Side-chain edits in a nanobody against an Alphaproteobacteria monooxygenase

Target, a monooxygenase from Alphaproteobacteria: MILKIYLIKLVLAYLVKNLLRGGSKLFVVIVKFKIPDDLNSNDIKKKFQETAPMYQETTGLIRKNYLLNKDKNIAGGVYIFDNSKNAHVWFDQSRIKWLTERYSEPEVSYFYSPVEVNNSDNKINIS

Starting nanobody, numbered sequentially rather than by an antibody scheme: QWQLVESGGGLVQAGGSLRLSCTASGFTFSKATLGWYRQTAGNEREWVAIIFPDDSTTYADSVKGRFTISRDNAKNTVYLQMNSLKPEDTAVYYCAAYSVDESRKSWGQGTPVTVSS

Here is the predicted structure of the unmutated complex.
């Protein structure tokens, strides 16, 4: 009974989110930075994990993957936002300063995403 | 099992101050990422201030310079000092905790804050 209610809530939240996303262009931000010399890969992974709950509540953020280069010299993130406004609200001057202080000065690149392939729901989305 | 209880909300005039408290139990408080979030009617919950296990902090731009997050590990309590309050700060404020070791996030029940002009 309670599990069915939670499942229904999850399905409804997903459907509403997809409806709100329809007809708008996804916006992708790629962040890269050098790993500070005093941090090992376990340190970086832990610092990443500590920030994950913040991104669960970031307005317009659909998906984020944290990035770690195999040589462990470069780290970063790939952010998929529902639109460019929400992306730029998040990546303001204060956020860039915070990333710089927490890690190192980031390279931040901004892209519209006109074609999305999502194999988890078997969809190709064109905007 | 994890318990977070907020207090300190209420009605305050614009320009005033409030201090929110959130007392926690059932997890290792000093290793948790702790945060304050807020929600207005019809909107998604948004983060306000976060304090990490190493005591570093980050703030939403709309509250930076006016709000301060801090914690007292001896009392298992995280605080939000809210100064120079504005009507747009009106919301229900939630305390949240995240444990990397348990991969678990927990929320308090929320405490309403109303800032009148």
């Amino acid at each position: 009974m309670i599990l069915k209610i939670y499942l229904i809530k999850l399905v409804l939240a997903y459907l509403v989110k997809n409806l709100l996303r329809g007809g708008s262009k996804l916006f992708v931000v790629i962040v890269k930075f050098k790993i500070p010399d005093d941090l090992n890969s376990n340190d970086i992974k832990k610092k990443f994990q500590e920030t994950a709950p913040m991104y669960q509540e970031t307005t317009g953020l659909i998906r984020k993957n944290y990035l770690l280069n195999k040589d462990k010299n470069i780290a970063g993130g790939v952010y998929i936002f529902d639109n460019s406004k929400n992306a730029h609200v998040w990546f303001d001057q204060s956020r860039i300063k915070w990333l710089t202080e927490r890690y190192s000065e980031p390279e931040v690149s901004y892209f519209y995403s006109p074609v999305e392939v999502n194999n988890s729901d078997n969809k190709i989305n064109i905007s | 099992q994890w318990q977070l209880v907020e207090s300190g909300g209420g009605l305050v005039q614009a320009g005033g101050s409030l201090r929110l408290s959130c007392t926690a139990s059932g997890f290792t408080f000093s290793k948790a990422t702790l945060g304050w979030y807020r929600q207005t009617a019809g909107n998604e919950r948004e983060w306000v201030a976060i304090i990490f296990p190493d005591d570093s902090t980050t703030y939403a731009d709309s509250v930076k310079g006016r709000f301060t997050i801090s914690r007292d590990n001896a009392k298992n309590t995280v605080y939000l000092q809210m100064n120079s309050l504005k009507p747009e700060d009106t919301a229900v404020y939630y305390c949240a905790a995240y444990s990397v070791d348990e991969s678990r996030k927990s929320w308090g029940q929320g405490t309403p804050v109303t800032v009148s002009s």

All structures and binding outcomes here are computed from modelled interfaces, not measured.

1. From what the model says, P53T in the binder's CDR2 likely enhances binding. Proline rests against target E50; threonine keeps that contact and adds a hydrogen bond, which may explain the gain. Elsewhere, binder T33 loses its hydrogen bond to the E50 backbone, and binder W107 loses contact with target E57. The edit is carried forward.

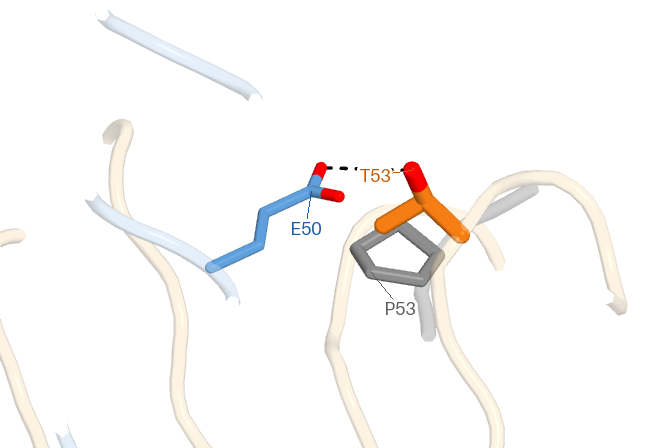
P53T beside target E50, with the old side chain in gray, the new one in orange and the target residue in blue. Dashes in these pictures mark polar contacts in a single prediction; the text counts only contacts that most of the models share.

2. Judged against the best design so far, the F52Q variant's predicted hold on the target is far looser. The CDR2 phenylalanine lies against target E50, T51, W98 and R102, whereas the glutamine variant cannot be placed reliably. A flexible amide is probably a poor substitute for a broad, flat ring. F52 stays.

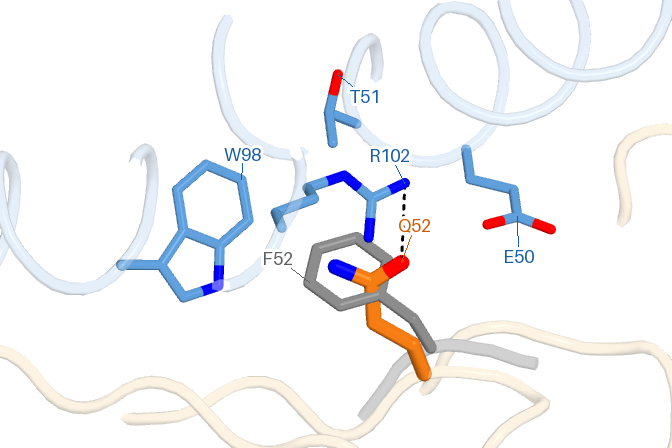
F52Q among target E50, T51, W98 and R102.

3. Once T33F is in CDR1, affinity is expected to be much lower. Threonine only grazes target E50, and with phenylalanine the model finds no dependable binding arrangement. The site may lack room for a ring. The edit is dropped.

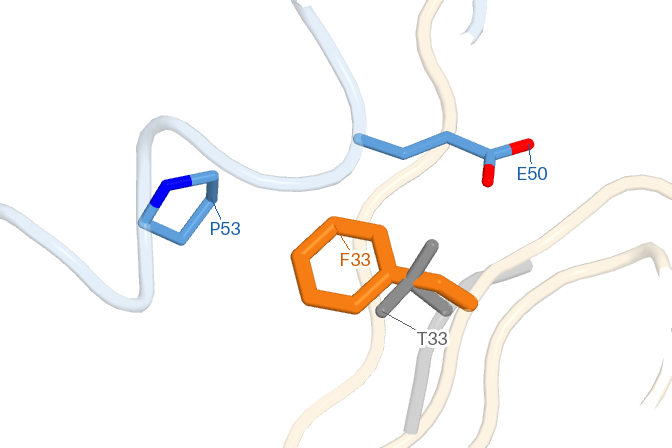
T33F near target E50 and P53.

4. The computed affinity of the S56E variant comes out behind that of the best design so far. This CDR2 serine just brushes target R102. Glutamate might seem a natural partner for arginine, but the variant's placement is too uncertain to show a salt bridge or explain the loss. Serine is retained.

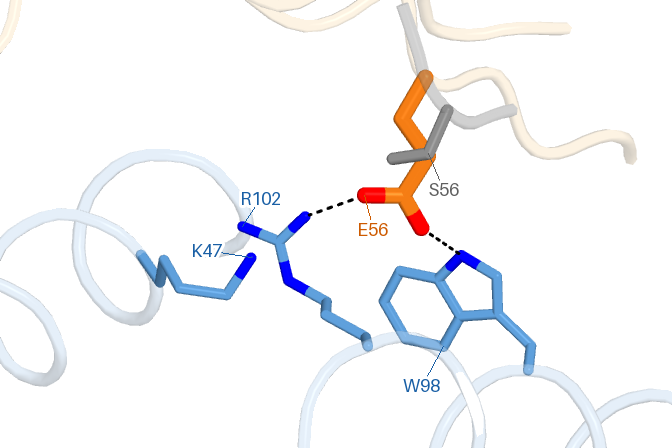
S56E with target K47, W98 and R102.

5. The model indicates that F52N likely diminishes binding greatly. The ring's contacts with target E50, T51, W98 and R102 give way to an uncertain complex. Asparagine is polar and even shorter than glutamine, so it presumably cannot cover this surface. The edit is set aside.

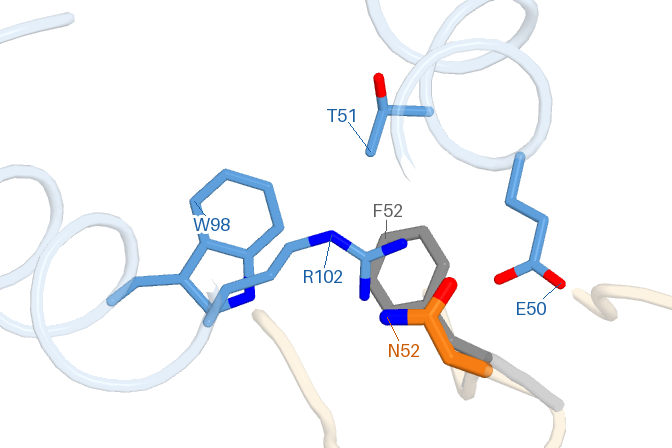
F52N laid onto the earlier design's pose, with target E50, T51, W98 and R102.

6. Compared with the best design so far, T58N in CDR2 gives a looser modelled hold. Threonine hydrogen-bonds to target R95 and touches target W98; asparagine lies against both and target M54, without that bond. Binder K105 also loses its hydrogen bond to target Q56. New contacts do appear: binder F52 meets target M54, binder D54 forms a salt bridge with target R102, and the binder's Y59 backbone bonds to R95. The cost of partly burying an unpaired amide may outweigh them. The edit is not kept.

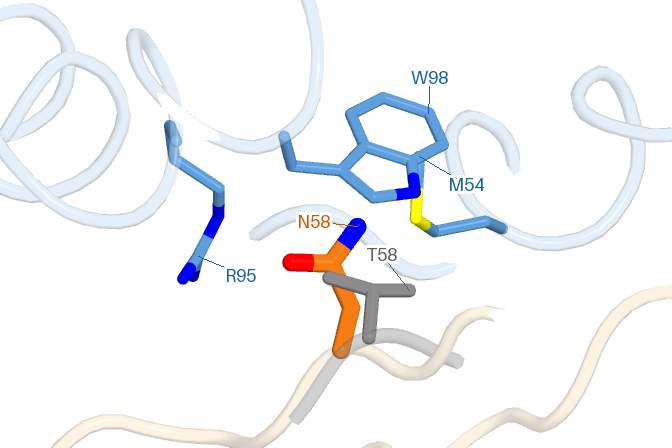
T58N beside target M54, R95 and W98.

7. With K105R in CDR3, predicted affinity is about unchanged. Lysine and arginine each lean on target P53 and hydrogen-bond to target Q56, so either long, positive side chain appears to serve. Lysine remains.

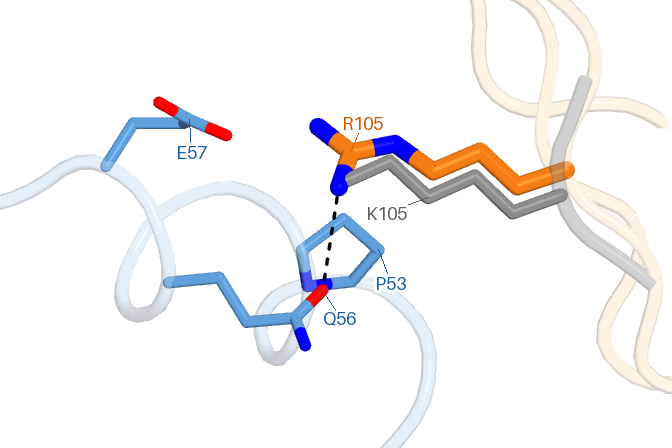
K105R with target P53, Q56 and E57.

8. Set against the best design so far, the F52R variant comes out far behind in computed affinity. Where phenylalanine fits against target E50, T51, W98 and R102, arginine yields no trustworthy structure. It could in principle pair with E50, but it probably packs less well and may repel R102. The design keeps F52.

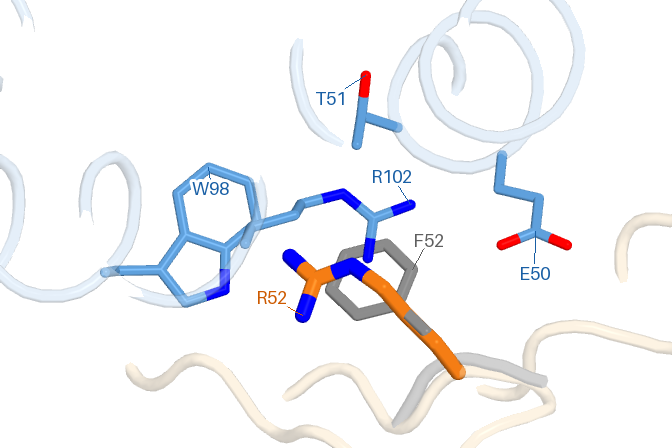
F52R superimposed on the earlier design's pose, with target E50, T51, W98 and R102.

9. According to the model, S103N in CDR3 likely strengthens binding. Neither side chain touches the target consistently. Elsewhere, binder Y98 gains contact with target Q49 and binder W107 with target E57, while binder D101 loses a salt bridge to target K46. The benefit may be indirect, but the contacts do not establish its cause. S103N is carried forward with P53T.

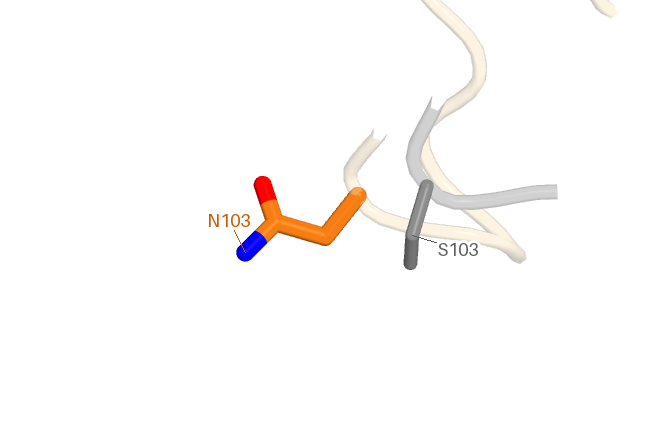
S103N, with no target residue close enough to be drawn.

10. Next to the best design so far, the Y98T variant is predicted to hold the target much more loosely. This CDR3 tyrosine spans target Q49, E50 and P53 along a helix, and with threonine no clear binding position emerges. The short side chain probably cannot reach across that surface. Y98 stays.

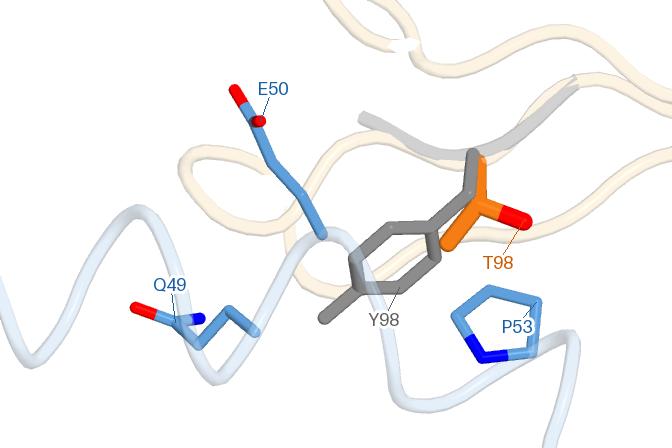
Y98T laid onto the earlier design's pose, with target Q49, E50 and P53.

11. Once F52W is in the sequence, affinity is expected to be lower. Tryptophan still meets target E50, T51 and W98 but loses R102, and binder T58 switches its hydrogen bond from target R95 to W98. The penalty is milder than for the polar replacements, suggesting that an aromatic ring helps but its shape also matters. The edit is dropped.

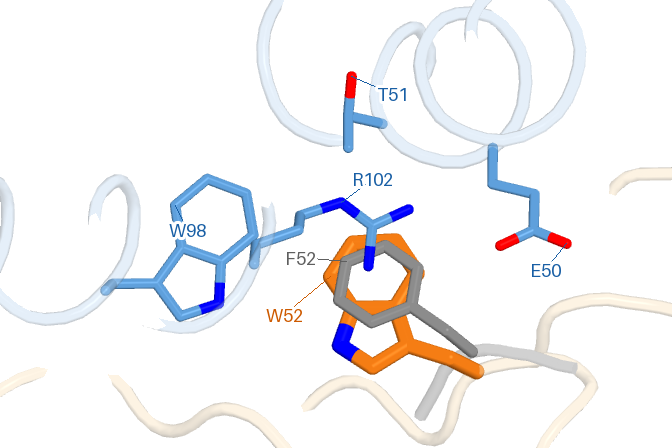
F52W among target E50, T51, W98 and R102.

12. The modelled affinity of the D54L variant falls behind that of the best design so far. The CDR2 aspartate makes only glancing contact with target K47, and leucine has no lasting partner. Losing a negative charge near lysine, or exposing a hydrophobic group to water, could be costly, though these sparse contacts settle neither idea. Aspartate is retained.

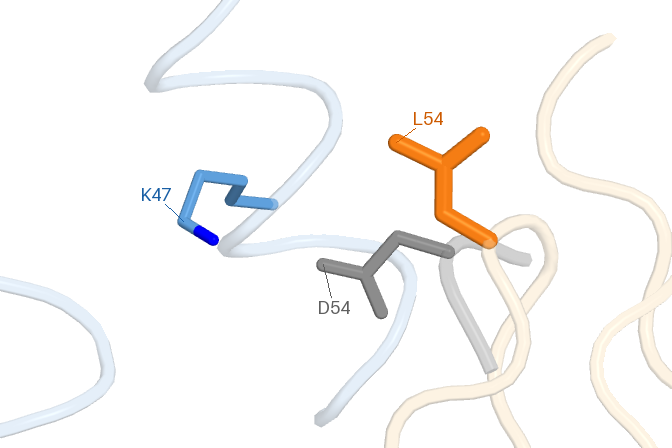
D54L near target K47.

13. From what the model says, T53P likely has little or no effect on binding. Restoring proline removes this residue's hydrogen bond to target E50 but keeps the packing, and binder T33 regains its bond to the E50 backbone. This exchange favored threonine in round 1, before S103N was present, so its advantage may depend on the surrounding sequence. T53 stays.

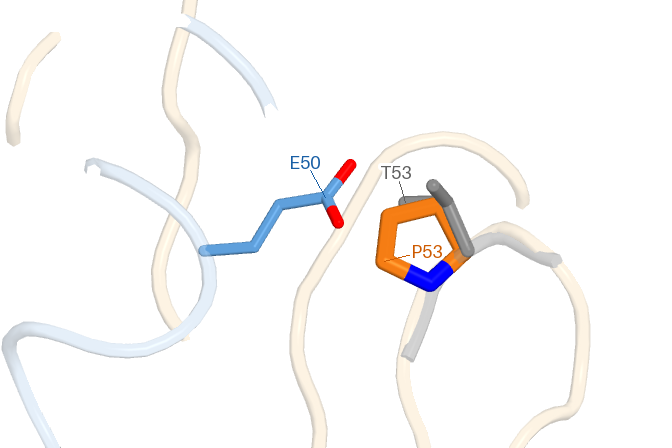
T53P beside target E50.

14. Judged against the best design so far, the T58I variant has a firmer predicted hold. Isoleucine gives up threonine's hydrogen bond to target R95 and nestles against target M54, R95 and W98. Asparagine reaches the same residues in round 6 yet fares worse, which suggests that nonpolar character is what pays beside methionine, tryptophan and the hydrocarbon stem of arginine. The edit is carried forward.

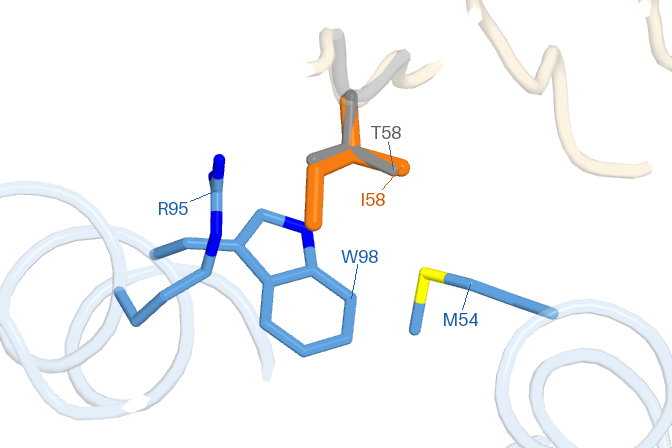
T58I beside target M54, R95 and W98.

15. With F52V in place, computed affinity is much lower. Valine reaches only target E50, leaving T51, W98 and R102, and binder I58 loses contact with target R95. Binder T33 recovers its hydrogen bond to the E50 backbone, apparently to little avail. Hydrophobicity without the ring's reach seems insufficient, and the edit is discarded.

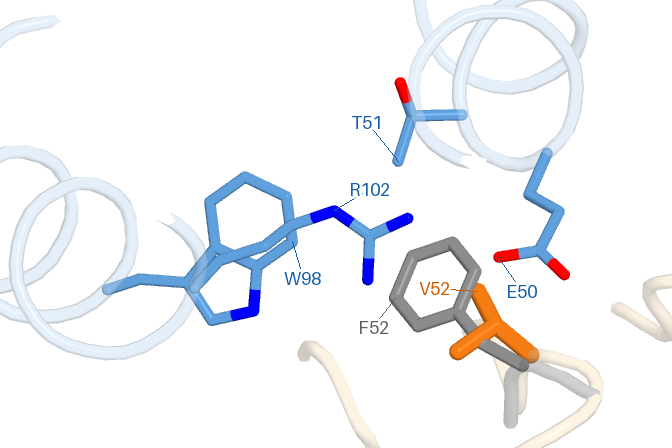
F52V among target E50, T51, W98 and R102.

16. The predicted affinity of F52Q, now tried alongside S103N and T58I, comes out far behind that of the best design so far. As in round 2, removing the ring from target E50, T51, W98 and R102 leaves no convincing arrangement of the complex. Gains elsewhere do not appear to compensate, so F52 stays.

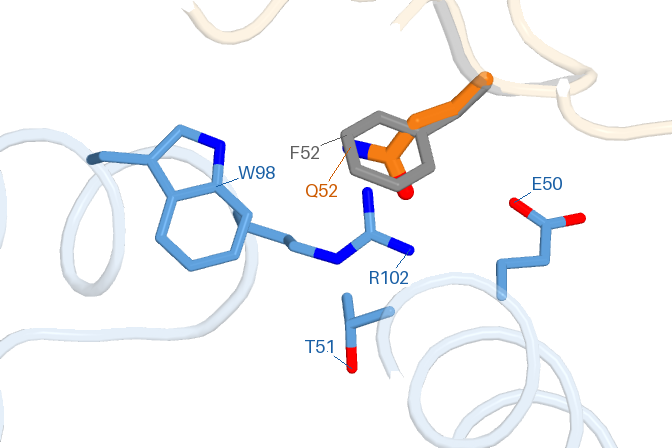
F52Q superimposed on the earlier design's pose, with target E50, T51, W98 and R102.

The best design overall is P53T+T58I+S103N, from round 14. It is predicted to bind far better than the start, with moderate confidence in the modelled interface.

Final nanobody: QWQLVESGGGLVQAGGSLRLSCTASGFTFSKATLGWYRQTAGNEREWVAIIFTDDSTIYADSVKGRFTISRDNAKNTVYLQMNSLKPEDTAVYYCAAYSVDENRKSWGQGTPVTVSS

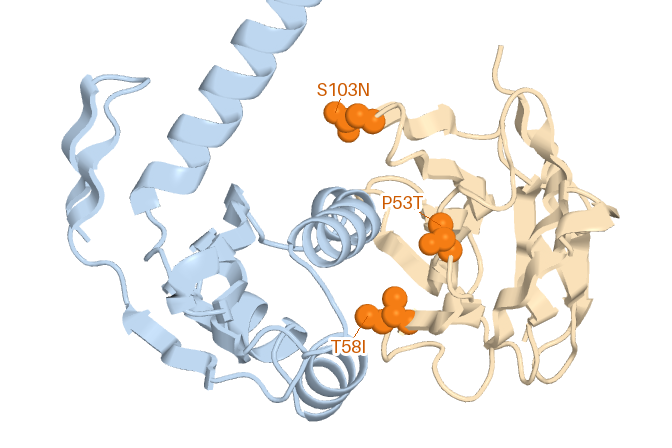
The whole final complex, with the target in pale blue, the binder in pale orange and the side chains of P53T+T58I+S103N as orange spheres.

Against this target, the predictions favor aromatic and nonpolar side chains laid over a mostly helical site. Binder position 52 does best with phenylalanine against target E50, T51, W98 and R102. Position 98 strongly prefers tyrosine to threonine beside target Q49 and P53, and position 58 prefers isoleucine to either polar residue tried against target M54, R95 and W98. Asparagine is favored at 103 for unclear reasons. There is more freedom at 105, where lysine and arginine rank alike, and at 53, where threonine matches or beats proline.

The binder's framework also contributes, though no round tests it. Its W47 lies against target M54, E57, W90 and R95, its Y37 and W107 meet target E57, and its D61 and K64 make polar contacts with target R95 and S94, respectively.

The predictions argue most strongly against polar, charged or small replacements for binder F52, threonine at 98 and phenylalanine at 33. They also disfavor tryptophan at 52, leucine at 54, glutamate at 56 and asparagine at 58.